Mutating a nanobody against a PqqD family protein

The target is a PqqD family protein from Acidobacteriota: MRENQIAPETMICRSEALLFNNLGNDIVMMDIEQGSYYGLEGTAARIWEFTEAPVTVGSLCDRLMSEYEVSPEQCRQEVAVFLDDLLSRKIVQIVDQTKS

The starting nanobody, numbered sequentially rather than by an antibody scheme: QVQLVESGGGVVQPGRSLRLSCAASGSTSGINIMGWYRQAPGKQRELVASINRSGSYINYADSVKGRFTISRDNSKNTMYLQMNSLKPEDTAVYYCYASESYDGPLIRYRGPDYWGQGTQVTVSS

Backbone model:
């Protein structure tokens, strides 16, 4: 039983109507409906960059492992948690094979 | 927005127990960390216990280890603090805390923090 429901073949991209800005190497995002701010740092900001165009969760992990010293298990676990959170906030969206 | 409502505070004799509850409502799907802080009169607010979403990471202040137990029921969006063997120095206002922040070995991000109004715990003869 998976802790998260995001599979490696799931394709993710940014939602279109987002407010964000760069602050050095960090990303500051605003949740318009709640008026809240989120700060993405380091690896989180890097993942955000990768989602500018559609990308699979597996590909994200591969790219992160090429850039950061992290085990495959840790990478998959943390990326899944992070993406699930972004999905729930509609910051990113799943690209369905039948939709594209 | 997230609202946190504490309950279970009160006045008890030393050595007795209390159980605090914190119910979260509103947009709770983004809450990663929950915890309890306390503030005694004239002192700074201090962390008592914290727990992550899965319950796999729990942290306690040294002063409460072995006496307090934090737990979390995600299906009810409720967190608990079981306080056993209470001492007069545990007297404080206890605040529920929740955060959308995440600080893991690989990924870190900041999000909003939320606080309850506090519930008084008094341990005295």
């Amino acid at each position: 039983m998976r802790e998260n429901q995001i599979a490696p073949e799931t394709m993710i991209c940014r939602s279109e109507a987002l407010l964000f800005n760069n602050l050095g190497n960090d990303i500051v995002m605003m949740d318009i409906e709640q008026g809240s701010y989120y700060g993405l740092e380091g690896t989180a900001a890097r993942i955000w960059e990768f989602t500018e165009a559609p990308v699979t969760v597996g590909s994200l992990c591969d790219r992160l492992m090429s850039e950061y010293e992290v085990s495959p298990e840790q990478c998959r676990q943390e990326v899944a948690v992070f993406l699930d959170d972004l999905l729930s906030r509609k910051i990113v969206q799943i690209v369905d094979q039948t939709k594209s | 927005q997230v609202q946190l409502v504490e309950s279970g505070g009160g006045v008890v004799q030393p050595g007795r127990s209390l159980r605090l509850s914190c119910a979260a409502s509103g947009s709770t799907s983004g809450i990663n960390i929950m915890g309890w802080y306390r503030q005694a009169p004239g002192k700074q607010r201090e962390l008592v216990a914290s727990i992550n979403r899965s319950g796999s990471y729990i942290n306690y202040a040294d002063s409460v280890k072995g006496r307090f137990t934090i737990s979390r029921d995600n299906s009810k969006n409720t967190m608990y603090l079981q306080m056993n063997s209470l001492k007069p120095e545990d007297t404080a206002v206890y605040y529920c805390y929740a955060s959308e922040s995440y600080d893991g070995p690989l990924i870190r991000y900041r999000g909003p923090d939320y606080w309850g109004q506090g519930t008084q715990v008094t341990v005295s003869s």

All structures and binding changes described here are computational predictions, not measurements.

The first candidate is L106W/R110Y/G111I, all in the binder's CDR3 loop. Leu106 rests against target Thr43, Val70, Cys75 and Glu78, Arg110 makes a backbone hydrogen bond to target Gly39 and a salt bridge to Glu41, and Gly111 grazes target Tyr37 and Tyr38. The prediction classes it as affinity-enhancing, and it becomes the running best. The pose shifts, with Trp106 also reaching target Leu64 and Tyr68, Tyr110 keeping the backbone bond, and Ile111 meeting target Tyr38 and Arg89. The added packing probably outweighs the salt bridges lost from binder Arg110 and Glu100, though no mutation can be credited alone.

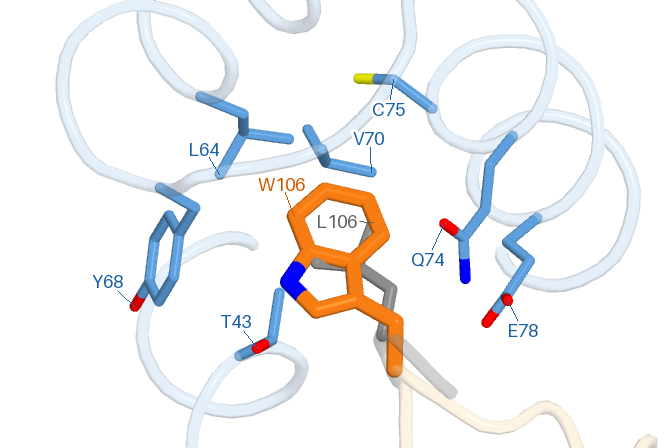
L106W, with the old side chain gray and the new one orange, among target residues in blue including Thr43, Leu64, Tyr68 and Val70. The close-ups each come from a single predicted structure, whose polar contacts are dashed; a bond that most other predictions lack is treated as absent in the text.

Y57T/W106F/Y110I/D113E alters the binder's new Trp106 and Tyr110, along with Tyr57 in CDR2, which hydrogen-bonds to target Glu41, and Asp113, which pairs with target Arg89. Relative to the running best, predicted binding deteriorates sharply. No reliable complex emerges, so reduced packing from the smaller side chains is only a possible explanation.

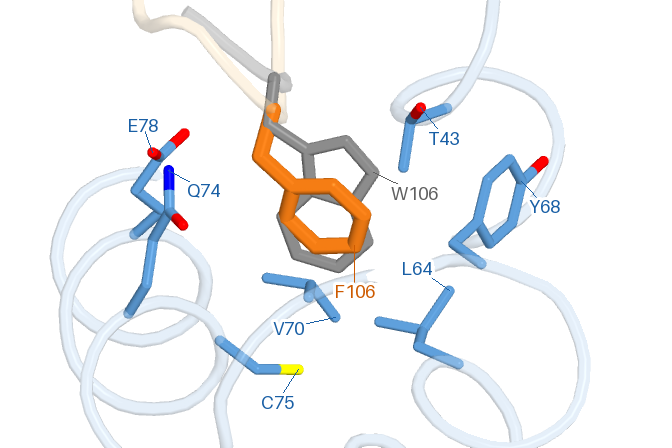
W106F with target Thr43, Leu64, Tyr68, Val70 and Glu78.

In S54D/G104S/I107L/P112V, binder Ser54 starts with no stable contact, Gly104 brushes target Glu78, and Pro112 skims target Tyr37 and Arg89. Ile107 sits among the target's helical residues Thr43, Ala44, Ile47, Glu78, Val79 and Phe82. The modelled outcome for engagement is an improvement, and these mutations are carried forward. Leu107 fills the same pocket, Ser104 hydrogen-bonds to target Glu78, and Val112 pairs backbone to backbone with target Tyr37, while Asp54 stays free. The new bonds plausibly help: serine supplies a hydroxyl, and valine has the backbone NH that proline lacks.

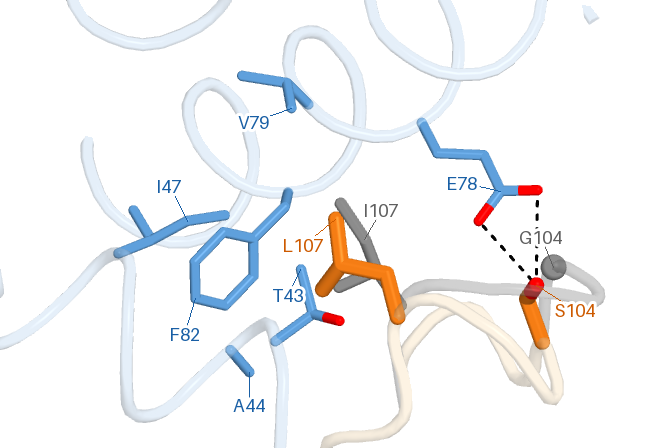
I107L and G104S with target Ala44, Ile47, Glu78, Val79 and Phe82.

S104D/R108Y/Y109R replaces that serine, Arg108, whose backbone bonds to target Glu41, and Tyr109, which lies against target Leu40 and Phe82 and hydrogen-bonds to Asp85. It is predicted to be strongly affinity-reducing, and the binder cannot be placed with confidence. Aspartate may repel target Glu78, and arginine may be a poor substitute for a ring on a hydrophobic surface.

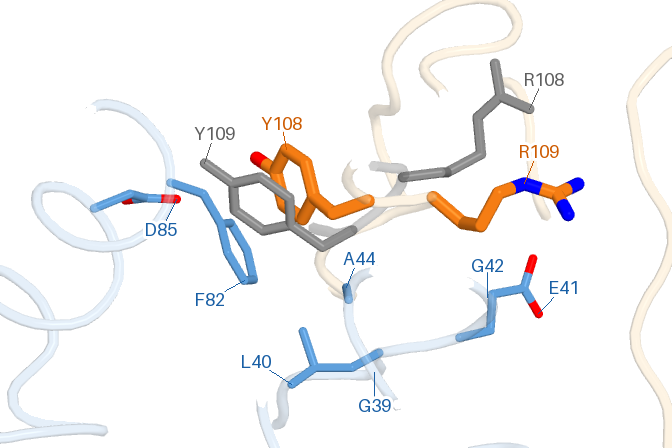
Y109R and R108Y with target Leu40, Glu41, Phe82 and Asp85.

In I58T/Y102E/D103L, only binder Tyr102 has steady contacts beforehand, leaning on target Glu78 and Val81. Computed binding deteriorates against the running best. None of the new residues holds the target, and binder Asp113 loses its salt bridge to target Arg89, although Arg108 gains one to target Glu41. Exchanging a ring for a negative charge near target Glu78 is a likely cost.

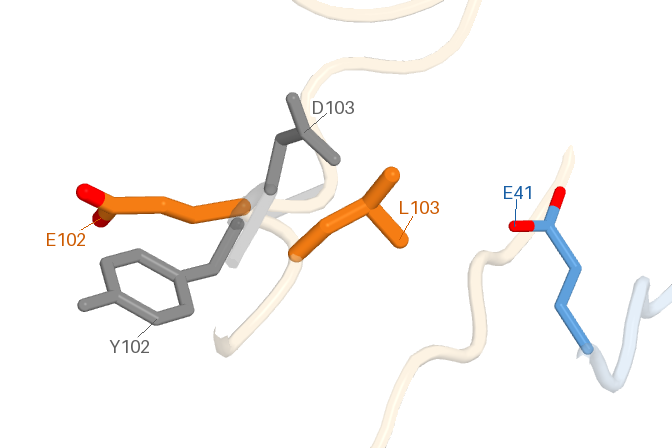
Y102E and D103L with target Glu41, the old binder laid onto the new pose.

T28I/Y57T changes binder Thr28, a CDR1 residue without a target partner, and Tyr57, which both touches and hydrogen-bonds to target Glu41. The predicted outcome is a large loss. Neither replacement engages the target, and binder Tyr110 and Ile111 lose contact with target Tyr38 and Ile91, respectively. Threonine has a hydroxyl but is probably too short to deliver it where tyrosine does.

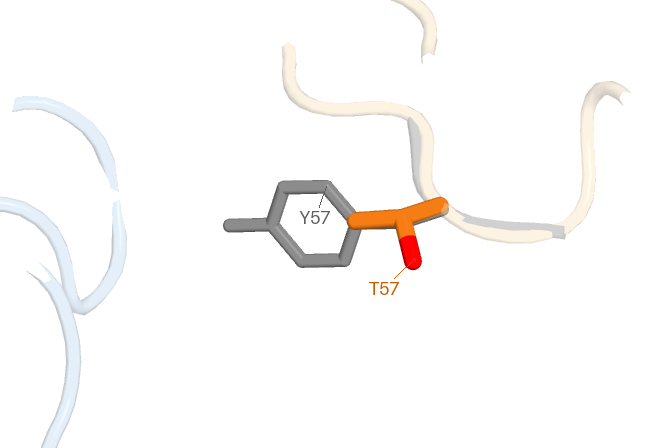
Y57T, the old binder laid onto the new pose, with no target residue near enough to draw.

I33T/I58T replaces isoleucines in the binder's CDR1 and CDR2, neither in steady contact with the target. The computed classification is affinity-enhancing, making this the running best. The threonines make no steady contact either, so the contacts do not explain the gain. The result does suggest that I58T was not the main liability in I58T/Y102E/D103L.

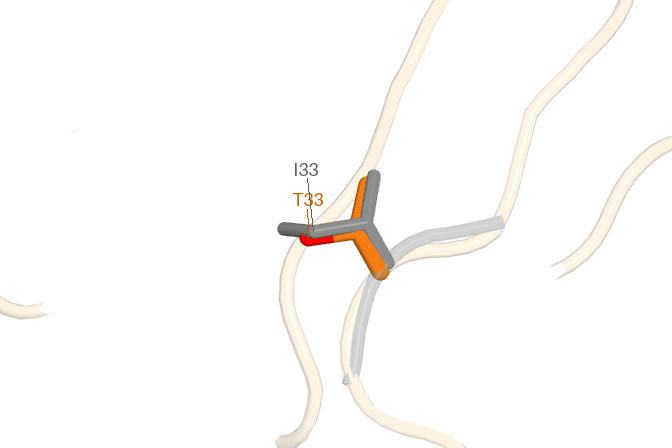
I33T, with no target residue near enough to draw.

R108H/Y110Q/D113Y involves the binder's Arg108 and Tyr110, backbone partners of target Glu41 and Gly39, and Asp113, the salt-bridge partner of target Arg89. Tyr110 also rests on target Tyr38. Relative to the running best, expected binding falls steeply, with no dependable pose. Backbone bonds can in principle survive substitution, so the missing ring at 110 and charge at 113 are plausible causes.

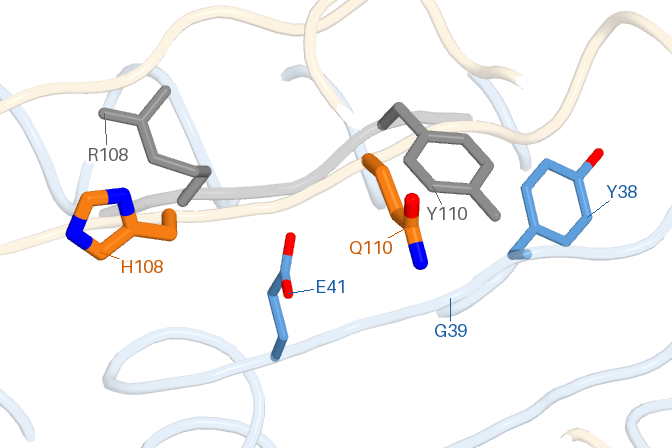
Y110Q and R108H with target Tyr38, Gly39 and Glu41.

Y57D/N59D/L107V/R108K changes binder Tyr57, Asn59 and Arg108, all hydrogen-bonded to target Glu41, and Leu107 in the helical pocket. The modelled result is a large loss of engagement. Asp57 lets go, Asp59 puts a negative charge beside target Glu41, and Val107 no longer reaches target Thr43 or Val79. Lys108 keeps the backbone bond. Repulsion and an underfilled pocket probably both contribute.

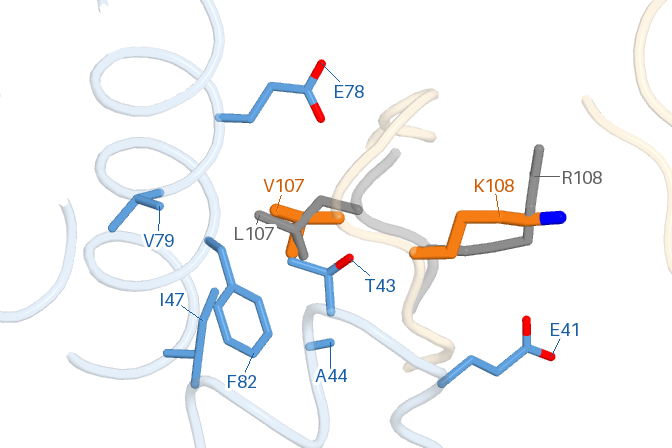
L107V and R108K with target Glu41, Thr43, Ile47, Val79 and Phe82.

L107N/I111V alters the same pocket leucine and binder Ile111, which now nestles against target Tyr38, Leu86, Arg89 and Ile91. The prediction is strongly affinity-reducing, and no trustworthy arrangement is found. Asparagine would bury a polar amide in largely hydrophobic surroundings, while valine may leave a gap at 111.

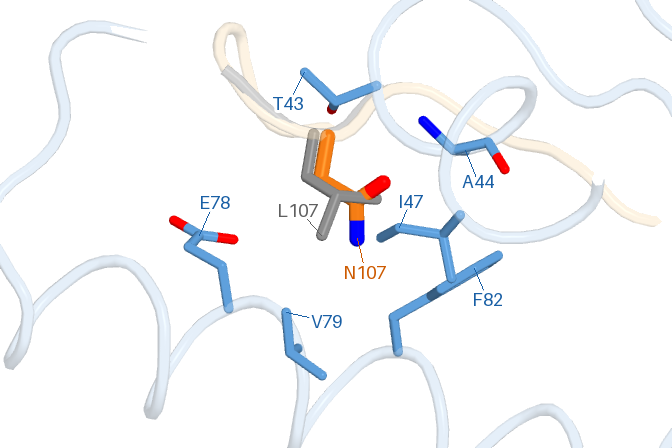
L107N with target Ala44, Ile47, Val79 and Phe82.

Y57T/Y110I replaces the binder tyrosines that contact target Glu41 and the strand residues Tyr38 and Gly39, respectively. Predicted binding deteriorates greatly from the running best. Thr57 has no stable partner, and Ile110 keeps the backbone bond to target Gly39 but loses Tyr38. Backbone pairing alone seems insufficient here, though the effect at 110 cannot be separated from that at 57.

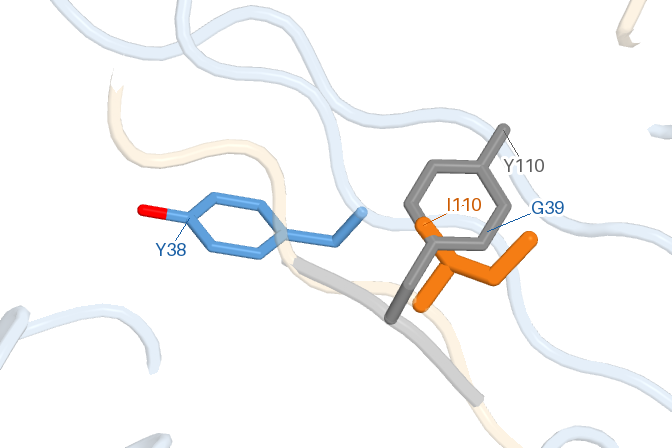
Y110I with target Tyr38 and Gly39.

Y57F/Y109N changes binder Tyr57, bonded to target Glu41, and Tyr109, which covers target Leu40 and Phe82 and bonds to Asp85. The computed outcome for engagement is a large loss. Phe57 loses hold of target Glu41, and Asn109 still touches target Leu40 and Phe82 but not Asp85. This suggests that tyrosine serves these sites by carrying a hydroxyl far enough to meet an acidic residue.

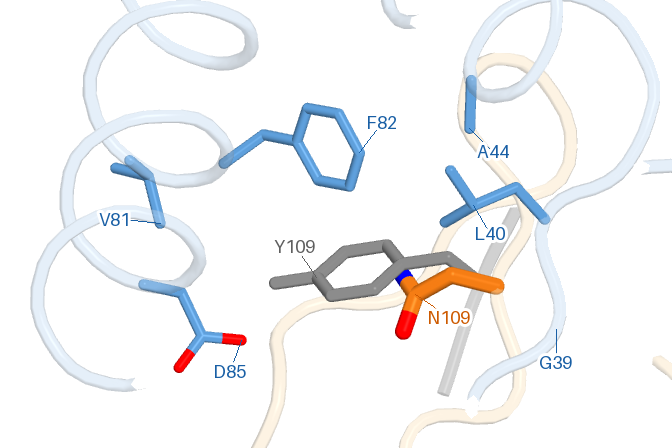
Y109N with target Leu40, Val81, Phe82 and Asp85.

S101R/L107F mutates binder Ser101, hydrogen-bonded to target Asp85, and Leu107, seated between the target's helices. It is classed as strongly affinity-reducing in the prediction, which yields no convincing complex. Crowding is one possible reason: phenylalanine may overfill the pocket, and arginine, despite its complementary charge, may not fit where serine does.

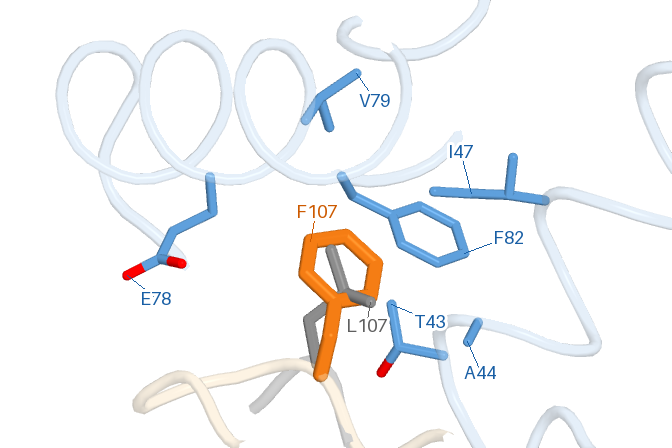
L107F with target Ala44, Ile47, Val79 and Phe82.

Y57I/L107V/Y109I/D113G changes the binder residues that meet, in order, target Glu41, the helical pocket, the surface around Phe82 and Asp85, and Arg89. Compared with the running best, modelled binding drops sharply. The binder's placement is uncertain, but every side chain shrinks, which probably sacrifices packing and polar bonds together.

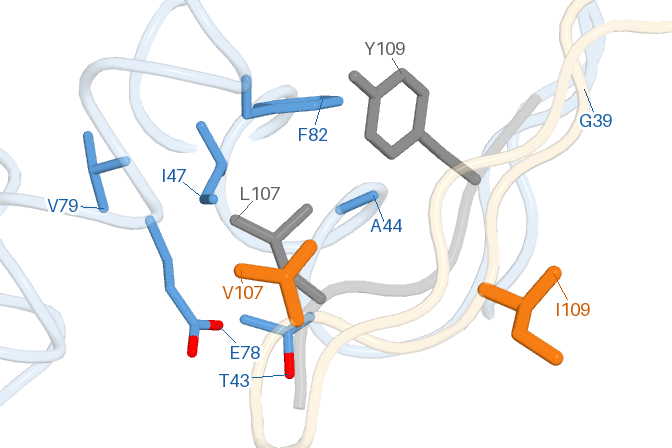
L107V and Y109I with target Gly39, Ala44, Ile47 and Phe82.

Y57F/S101P/V112F replaces binder Tyr57 and Ser101, hydrogen-bond partners of target Glu41 and Asp85, and Val112, which lies along target Tyr37. The expected outcome is a large loss of engagement, without a reliable structure to interpret. Removing the hydroxyls, constraining the loop with proline and adding bulk at 112 could each play a part.

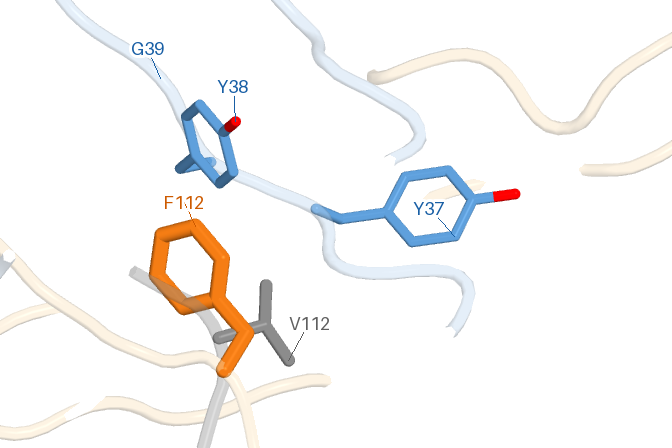
V112F with target Tyr37, Tyr38 and Gly39, the variant laid onto the earlier design's pose.

Y57R/D113K changes binder Tyr57, beside target Glu41, and Asp113, paired with target Arg89. The predicted classification is strongly affinity-reducing, and no pose is well supported. Lysine would turn attraction to target Arg89 into repulsion, and any pairing of Arg57 with target Glu41 apparently fails to compensate.

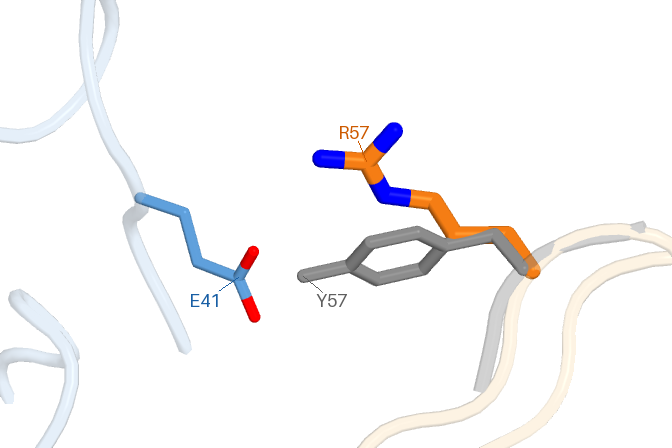
Y57R with target Glu41, the variant laid onto the earlier design's pose.

L107M/Y109G alters the binder's pocket leucine and the tyrosine spanning target Leu40, Phe82 and Asp85. Relative to the running best, computed binding deteriorates severely. Met107 touches the same residues as leucine, whereas Gly109 only grazes target Gly39, Leu40 and Ala44. Loss of the tyrosine is therefore the likelier cause, though methionine is not tested alone.

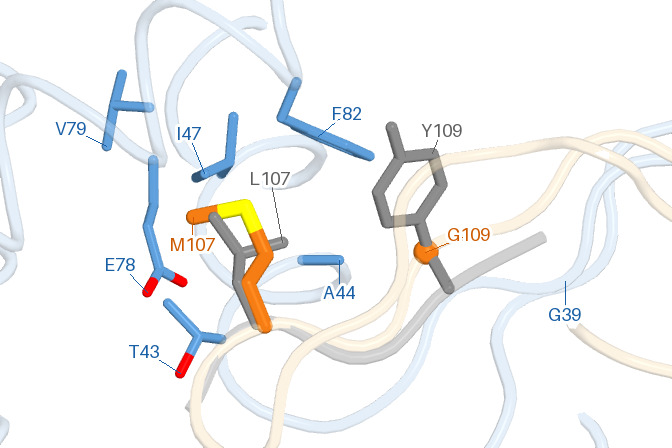
L107M and Y109G with target Gly39, Ala44, Ile47 and Phe82.

The overall best design combines L106W/R110Y/G111I, S54D/G104S/I107L/P112V and I33T/I58T, and is predicted to bind far better than the starting nanobody: QVQLVESGGGVVQPGRSLRLSCAASGSTSGINTMGWYRQAPGKQRELVASINRDGSYTNYADSVKGRFTISRDNSKNTMYLQMNSLKPEDTAVYYCYASESYDSPWLRYYIVDYWGQGTQVTVSS

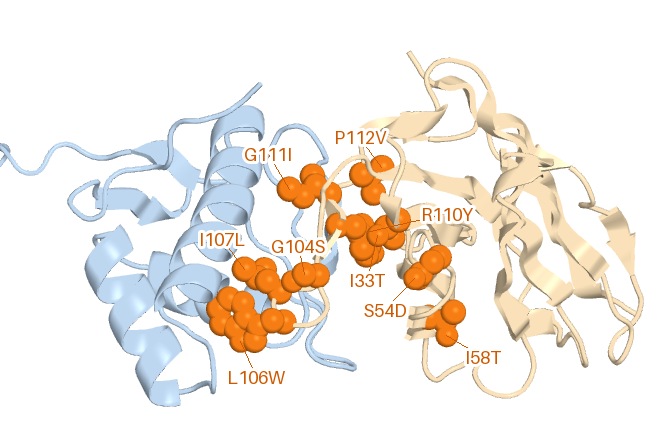
The whole final complex, with the target pale blue, the binder pale orange and the side chains that differ from the start as orange spheres.

Against this target, the predictions favor a CDR3 that fills hydrophobic spaces by the helices while pairing its backbone at 108, 110 and 112 with target Glu41, Gly39 and Tyr37. They favor a large aromatic, tryptophan, at binder position 106, leucine in the pocket at 107, tyrosine at 109 to cover target Phe82 and reach Asp85, and tyrosine, isoleucine and valine at 110 to 112 along target Tyr38 and Tyr37. The binder's own framework Tyr37, Arg45 and Trp115 also gather around target Tyr37.

Around this core, the predictions favor neutral hydrogen-bonding partners for the target's acids: binder Tyr57 and Asn59 for Glu41, Ser104 for Glu78, and Ser101 for Asp85. Target Arg89 is matched by binder Asp113. They disfavor replacing the tyrosines at 57, 109 or 110, putting a smaller, polar or aromatic residue at 107, and placing like charges near target Glu41, Glu78 or Arg89. Because every candidate combines mutations, these preferences for individual positions remain inferences.